# Mutating a nanobody against an Aliarcobacter butzleri outer membrane protein

The target, an outer membrane protein from *Aliarcobacter butzleri*: MKKTLLKLTTATFLVATMAQAEMVLSVQGTNVEYMNENANGVGISWGFEKTLENKIYSSITFDFDYADIKNQALTGYSGNLKLGYSPLKDLNIYAIGSALTQSYNTTAYGFGYGGGISYNITNSIGLQAEYKTHTMTANSYEYDTSIATAGLKYSF

The starting nanobody, numbered sequentially along its chain: QVQLVESGGGLVQAGGSLRLSCAASGSTFEIEAMGWYRQAPGKQRDFLAVILDTGLTNYADSVKGRFTISRDNAKNTAYLQMNSLKVEDTAVYYCAAYLSDESFDRYWGQGTQVTVSS

The predicted pose of the binder on its target:
Amino acid sequence: MKKTLLKLTTATFLVATMAQAEMVLSVQGTNVEYMNENANGVGISWGFEKTLENKIYSSITFDFDYADIKNQALTGYSGNLKLGYSPLKDLNIYAIGSALTQSYNTTAYGFGYGGGISYNITNSIGLQAEYKTHTMTANSYEYDTSIATAGLKYSF
Amino acid sequence: QVQLVESGGGLVQAGGSLRLSCAASGSTFEIEAMGWYRQAPGKQRDFLAVILDTGLTNYADSVKGRFTISRDNAKNTAYLQMNSLKVEDTAVYYCAAYLSDESFDRYWGQGTQVTVSS
Repeated sequence: MKKTLLKLTTATFLVATMAQAEMVLSVQGTNVEYMNENANGVGISWGFEKTLENKIYSSITFDFDYADIKNQALTGYSGNLKLGYSPLKDLNIYAIGSALTQSYNTTAYGFGYGGGISYNITNSIGLQAEYKTHTMTANSYEYDTSIATAGLKYSF
Repeated sequence: QVQLVESGGGLVQAGGSLRLSCAASGSTFEIEAMGWYRQAPGKQRDFLAVILDTGLTNYADSVKGRFTISRDNAKNTAYLQMNSLKVEDTAVYYCAAYLSDESFDRYWGQGTQVTVSS
């Protein structure tokens, strides 16, 4: 009974969130830590977000990040689930669960977590800042990678 | 196919230093990464350090600041400088290589014993 009720509650929440979600697009400056090096880069993010009347914030996004380290591209693609709270109008604070594929001289994959904050300046334009860390596997060796992002969010 | 030969192991007093070497031969592919691992008796093989062909490095937290990995790409050789050695660093140390041949498996050396006495 409890497991069945949890499944129904989860499915109902997802349907309600996605049916009324706004589409979002973000452009971001980034700083990525990779193999004990830090690099500045750029990123884009697109997805959906919703703030419910009870002030629960949720979002699903897909991100692409690009940076250069030692004249070689470092790229990342991530899927992100965000859940948080809107303590003030136009302000969102959230945790992030994330899956990442990251490429440099080989391709790695991993899972991670983070947090973020966003503030809507207008109905369509906001500011967003996030930090995520992932544990990655590449050719049977492991490493951690972190990314900080800040940028503009556009809502449709 | 690649062969890895470790050297430089031995007995050392706590607080001392050792330098391990791992020479790779027989590879027709670029060696994308070389790394060091260790295995104490009754334990799993633990990651210590890795160095990429671009020179980027990563270390396990347990050895950061004490161990330094380096490589000489012309000789296909990796080095592990181990300083401030502790008794708990006693283990068999293994070299690993990762080739550009798209194999997901690591190539291993036979290992070299490091024993740290108090």

All structures and binding outcomes below were computed, and none was measured in an experiment.

## Round 1

The first binder mutations were T57W and R106Q. In CDR2, T57 had made a backbone hydrogen bond to target N36. In CDR3, R106 had rested against target S140 and bonded to its backbone.

The change was predicted to help binding, and the variant became the incumbent, the design to beat. W57 lay against target N36 and paired with it backbone to backbone, while Q106 only grazed the target. The broad indole ring may have steadied that pairing, although neither mutation was tested alone.

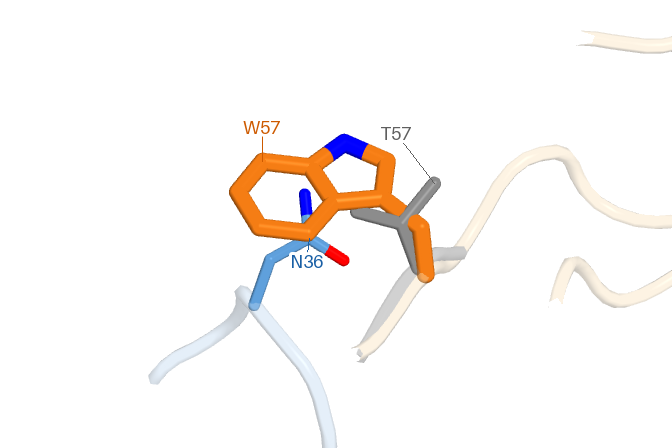
T57W beside target N36, with the old side chain gray, the new one orange and target residues blue. Each close-up shows one of several predicted models, with close polar atoms joined by dashes; some don't hold up in repeat predictions, and the text doesn't count them.

## Round 2

T54M was combined with the reversion W57T. Binder T54 had touched and hydrogen-bonded to target Y104, and W57 had held target N36.

For this variant, the interface was predicted to bind far worse, so the incumbent stayed. No reliable pose emerged from which to read contacts. Loss of the hydroxyl at 54, the ring at 57, or both could have been responsible.

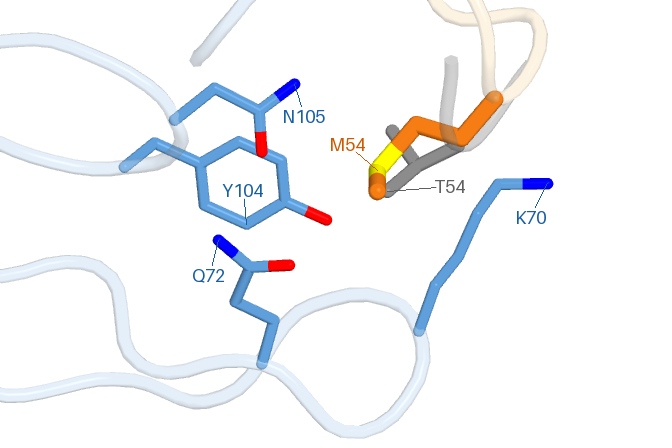
T54M near target K70, Q72, Y104 and N105.

## Round 3

Next came E32D and Y98N. In CDR1, E32 had touched target N105 and T106 and bonded to the latter's backbone. In CDR3, Y98 had leaned on target N139.

The pair yielded a binder expected to grip more firmly than the incumbent, and both mutations were kept. D32 hydrogen-bonded to target N105 and T106, and N98 to target S140. Binder framework residues Y37 and F47 also reached target S140 and E142, respectively. Shorter polar side chains plausibly let the nanobody settle closer to these polar loops.

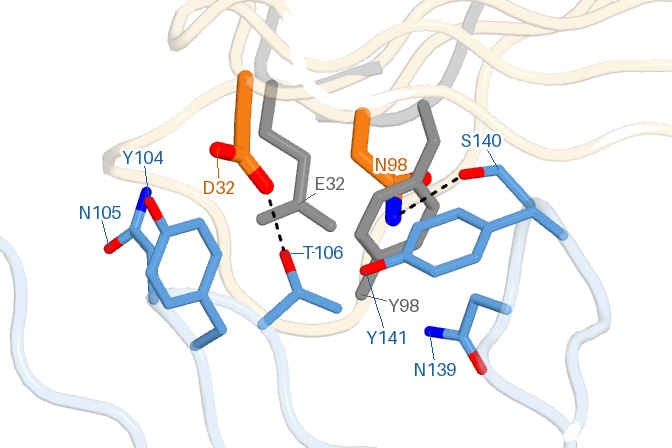
E32D and Y98N with target N105, T106, N139 and S140.

## Round 4

This round introduced L56V, A96V and E102I. In CDR2, L56 had nestled among target Y34, M35, E37, I69, K70 and Y104. Neither A96 nor E102, in CDR3, had a lasting target contact.

Predicted affinity improved, and all three were carried forward. V56 kept leucine's partners except target I69, V96 reached target S140, and I102 remained unengaged. Binder N98 added a hydrogen bond to target T106. Valine's extra methyl groups at 96 may have filled a small gap, but their share of the gain was not isolated.

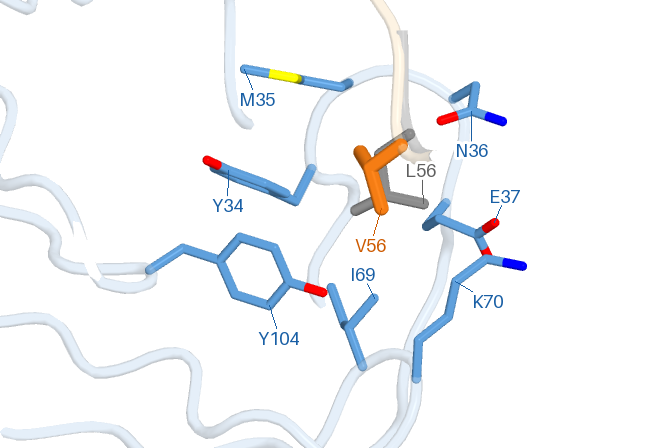
L56V among target Y34, M35, E37, I69, K70 and Y104.

## Round 5

D32N and D53G each removed a negative charge from the binder. D32 had hydrogen-bonded to target N105 and T106, whereas D53, in CDR2, had only brushed target Q72.

The change was computed to be about neutral for binding, and the incumbent was retained. N32 reproduced aspartate's contacts, and G53 made no persistent ones. This suggested that position 32 did not need a charge, since an amide of similar size could bond to the same partners.

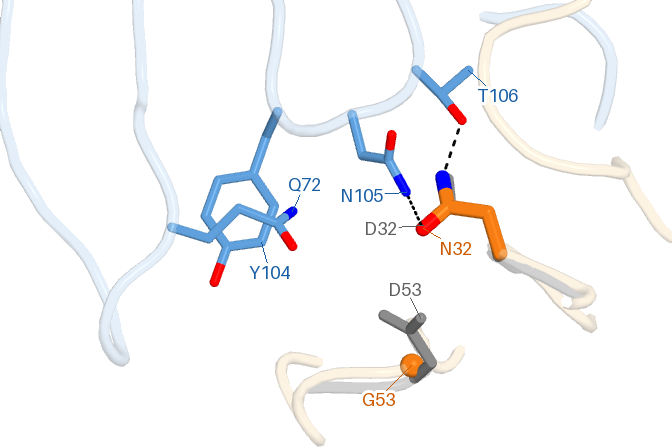
D32N and D53G with target Q72, Y104, N105 and T106.

## Round 6

A33V, V50L, W57H and N58K were made together. Binder A33 had touched target Y141, V50 had touched target M35 and Y141, and W57 had paired with target N36. Binder N58 had lain against target M35 and Y143 while bonding to the E142 backbone.

The variant's interface was modelled as binding far worse, and it was discarded. V33 and L50 kept their partners, but H57 lost the backbone-to-backbone pairing and K58 lost its packing. Binder F47 also parted from target Y141 and E142. Added bulk at 33, 50 and 58 may have wedged the surfaces apart.

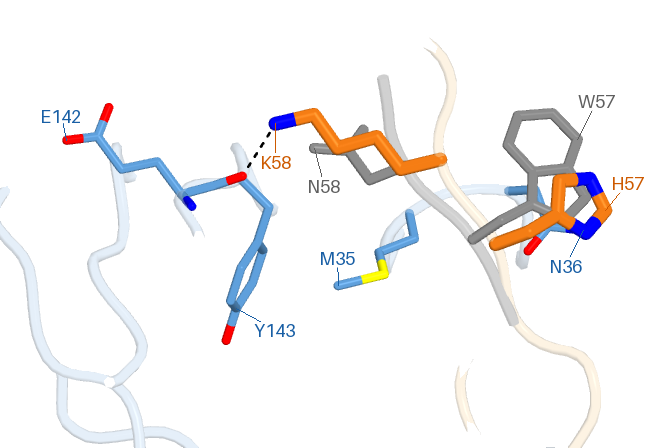
W57H and N58K with target M35, N36, E142 and Y143.

## Round 7

W57T and N98Y restored two starting residues. Binder W57 had covered target N36, and N98 had hydrogen-bonded to target T106 and S140.

These reversions yielded a binder predicted to grip far less firmly than the incumbent, which stood. T57 retained the backbone pairing with target N36 but not the packing. Y98 lay against target N139 and Y141 without asparagine's hydrogen bonds, and binder D32 lost its side-chain bonds. The large phenol ring may have disturbed this polar network.

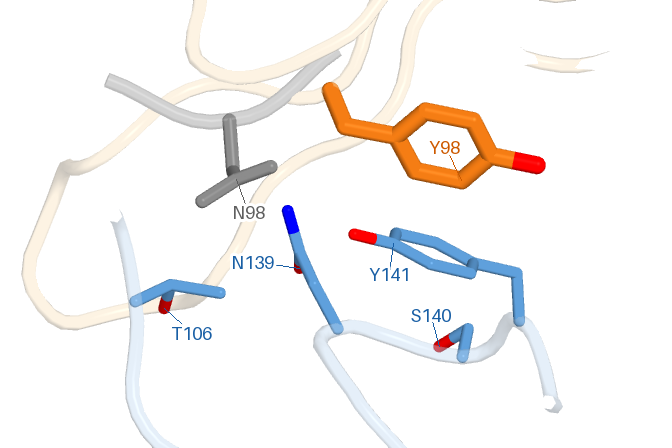
N98Y beside target T106, N139, S140 and Y141.

## Round 8

W57T and N98Y were repeated alongside V56L and Q106R. Besides the contacts of W57 and N98 just described, binder V56 had occupied the patch around target Y34 and Y104, and Q106 had bonded to the backbone of target N139.

Computed affinity was severely compromised, and nothing was kept. L56 regained target I69, but R106 found no stable partner, T57 no longer packed against target N36, and the hydrogen bonds from binder positions 32 and 98 disappeared. Leucine's longer reach apparently could not offset those losses.

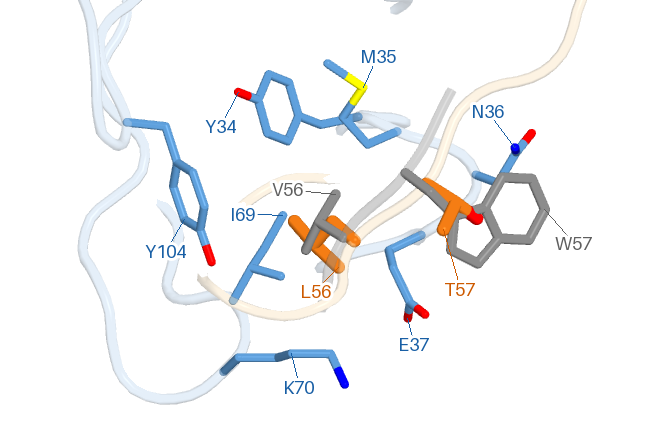
V56L and W57T with target Y34, M35, N36, I69 and Y104.

## Round 9

L52I and N58L both altered CDR2. Binder L52 had sat among target Y34, M35, Y104 and Y141, and N58 had bonded to the backbone of target E142.

The change was predicted to hurt binding greatly and was rejected. I52 lost target Y34 and Y141, while L58 still touched target M35 and Y143 but lacked the hydrogen bond. Isoleucine branches closer to the backbone than leucine and may have fitted the aromatic cluster poorly, though the missing amide at 58 could have mattered as much.

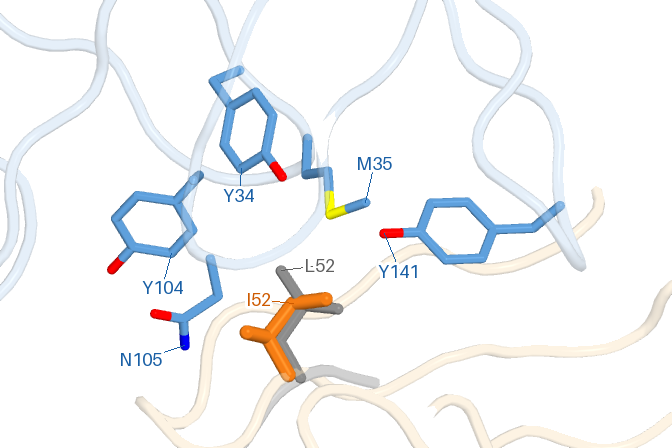
L52I among target Y34, M35, Y104, N105 and Y141.

## Round 10

D32P was paired with V56F. Binder D32 had bonded to target N105 and T106, and V56 had fitted against target Y34, M35, E37, K70 and Y104.

For this variant, the interface was expected to bind far worse, leaving the incumbent in place. The binder could not be placed with confidence, so any explanation was conjecture. Proline restricts the backbone and offers no polar side chain, while phenylalanine may have overfilled a site that had accommodated valine and leucine.

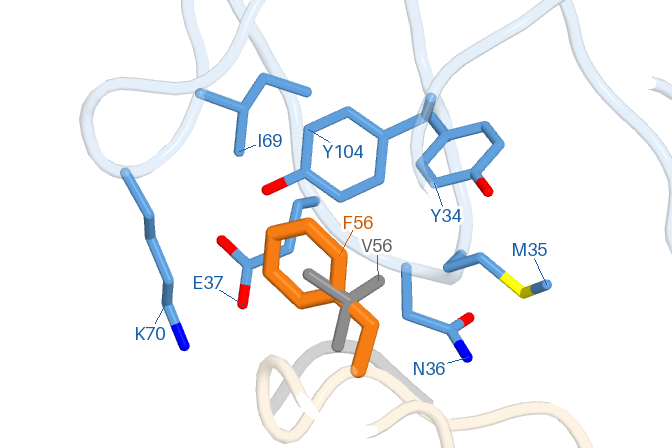
V56F among target Y34, M35, E37, K70 and Y104.

## Round 11

S100G, S103P, F104G and Q106R reworked CDR3. Binder S100 had skimmed target N105, and S103 had lacked a regular partner. Binder F104, through its backbone, and Q106 had each hydrogen-bonded to target N139.

The set yielded a binder predicted to grip more firmly, and it became the incumbent. G104 made no lasting contact, but the backbones of G100 and I102 now bonded to target N139, which P103 grazed. R106 bonded to the backbone of target N139 and lay against it and S140. Flexible glycines and a turn-favoring proline may together have helped the loop present its backbone to the target.

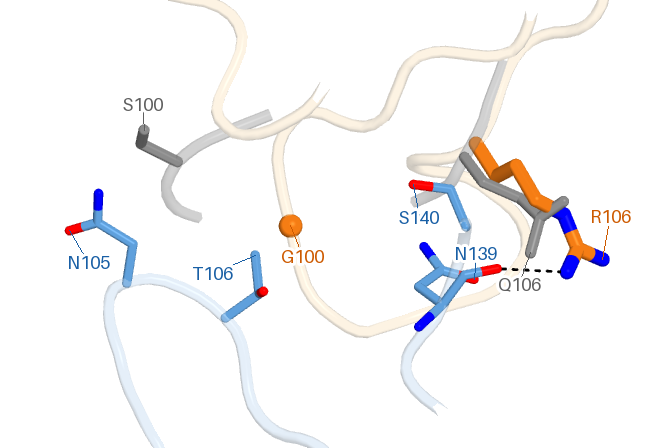
Q106R and S100G with target N105, T106, N139 and S140.

## Round 12

The mutations here were D32V and V96A. In the incumbent, D32 rested against target T106, and V96 against target S140.

Predicted affinity fell sharply, and the pair was dropped. V32 touched target N105 and T106, A96 scarcely reached target S140, and binder L52 lost target Y34. These modest shifts did not fully explain so large a fall. A nonpolar group against a polar loop and a gap at 96 were both possible costs.

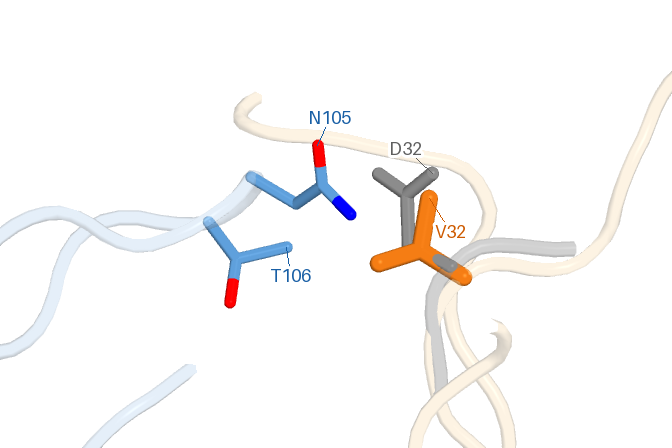
D32V beside target N105 and T106.

## Round 13

T54L, N58K, N98R and I102Y each enlarged a binder side chain. The old residues had hydrogen-bonded to target Y104, E142, S140 and N139, respectively, with I102 using its backbone.

The change was computed to hurt binding severely, and the incumbent remained. There was no dependable model of the complex to inspect. Crowding and the removal of short polar groups were plausible causes, but no single mutation could be blamed.

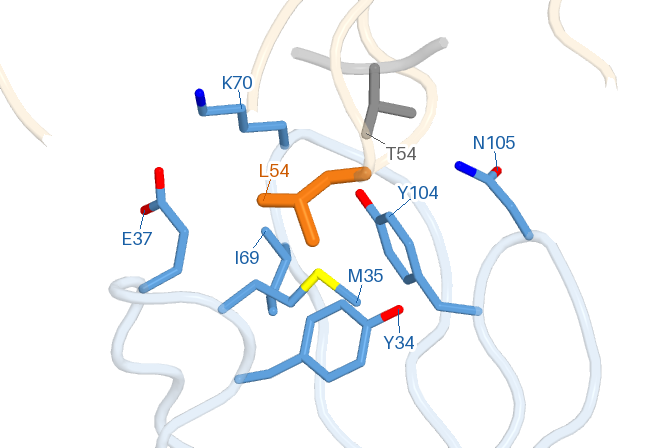
T54L near target Y34, K70, Y104 and N105.

## Round 14

T54I came with G100L. Binder T54 had hydrogen-bonded to target Y104, and the G100 backbone to target N139.

For this variant, the modelled interface bound far worse, and neither mutation was adopted. I54 touched target Y104 without the hydrogen bond. L100 kept the backbone bond and reached target T106 and Y141, yet binder A33, Y37 and F47 lost packing along target S140 to E142. Leucine may have displaced these residues from the target, compounding the loss of the hydroxyl at 54.

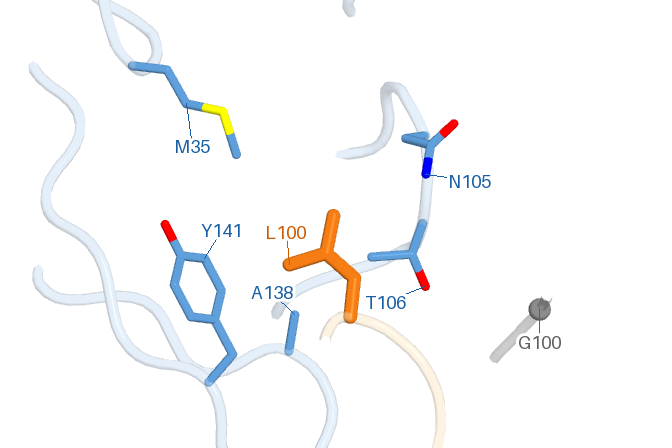
G100L near target M35, T106 and Y141, with the old binder laid onto the new pose.

## Round 15

L52P, V56L and R106S were tried together. Binder L52 and V56 had shared target Y34, M35 and Y104, while R106 had engaged target N139 and S140.

They yielded a binder expected to grip far less firmly than the incumbent, and were set aside. Its position on the target was too uncertain to assign contacts. Because earlier incumbents had carried L56, suspicion fell more on proline distorting CDR2 or serine being too short at 106.

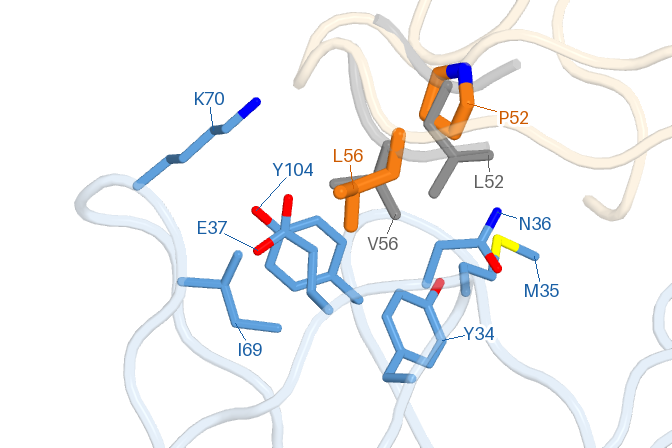
V56L and L52P with target Y34, M35, I69, K70 and Y104.

## Round 16

W57T, V96A, N98Y and I102E returned four binder positions to their starting residues. W57 had held target N36, V96 and N98 had met target S140, and the I102 backbone had bonded to target N139.

Predicted affinity was heavily compromised, so the incumbent was unchanged. T57 kept only a hydrogen bond to target N36, A96 disengaged, Y98 lay against target N139 and Y141, and E102 hardly met target N139. Binder A33, Y37 and F47 lost packing too, suggesting a poorer fit along that stretch of the target.

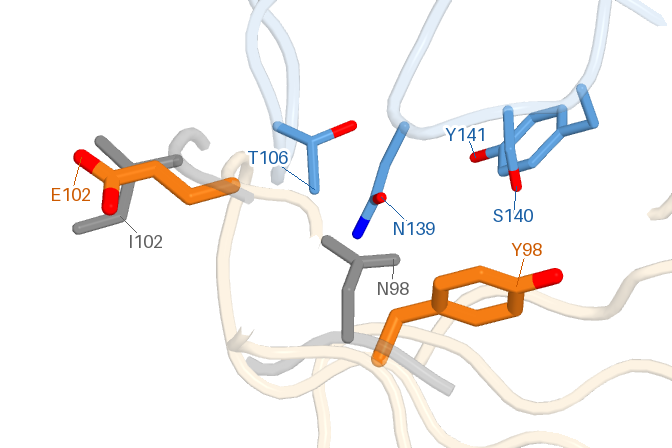
N98Y and I102E with target T106, N139, S140 and Y141.

## What the target wants from a binder

The best design came from round 11. It carried E32D, L56V, T57W, A96V, Y98N, S100G, E102I, S103P and F104G, and was predicted to bind far better than the start, with a confidently modelled interface.

Its sequence: QVQLVESGGGLVQAGGSLRLSCAASGSTFEIDAMGWYRQAPGKQRDFLAVILDTGVWNYADSVKGRFTISRDNAKNTAYLQMNSLKVEDTAVYYCVANLGDIPGDRYWGQGTQVTVSS

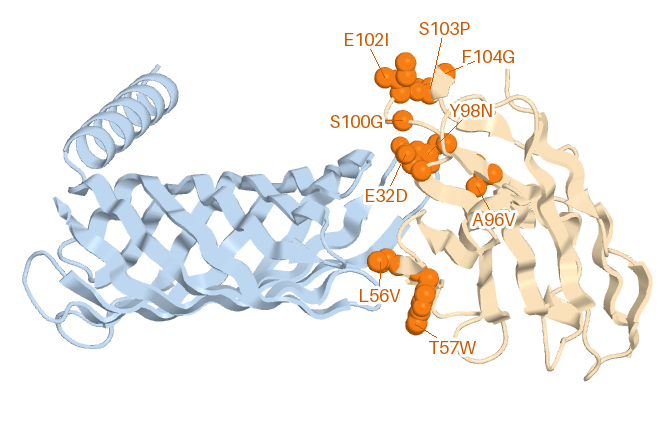
The final complex, with the target pale blue, the binder pale orange and side chains that differ from the start as orange spheres.

Because mutations always came in groups, preferences at single positions remained inferences. In CDR2, the predictions favored aliphatic L52 and V56 against target Y34, M35 and Y104, and a large aromatic W57 over target N36. Beside these, small polar T54 and N58 supplied hydrogen bonds to target Y104 and E142.

Against the target's polar loops, the predictions favored short polar side chains: aspartate or asparagine at binder position 32, and asparagine at 98. They also favored V96 against target S140, and a CDR3 that offered its backbone to target N139, supported by R106. Binder D101 met target T106 and T107, while binder A33, Y37, F47 and V50 lined target S140 to E142.

The predictions disfavored combinations that put bulky residues at binder positions 98 or 100, phenylalanine at 56, proline at 32 or 52, nonpolar residues at 32, 54 or 58, or threonine or histidine at 57.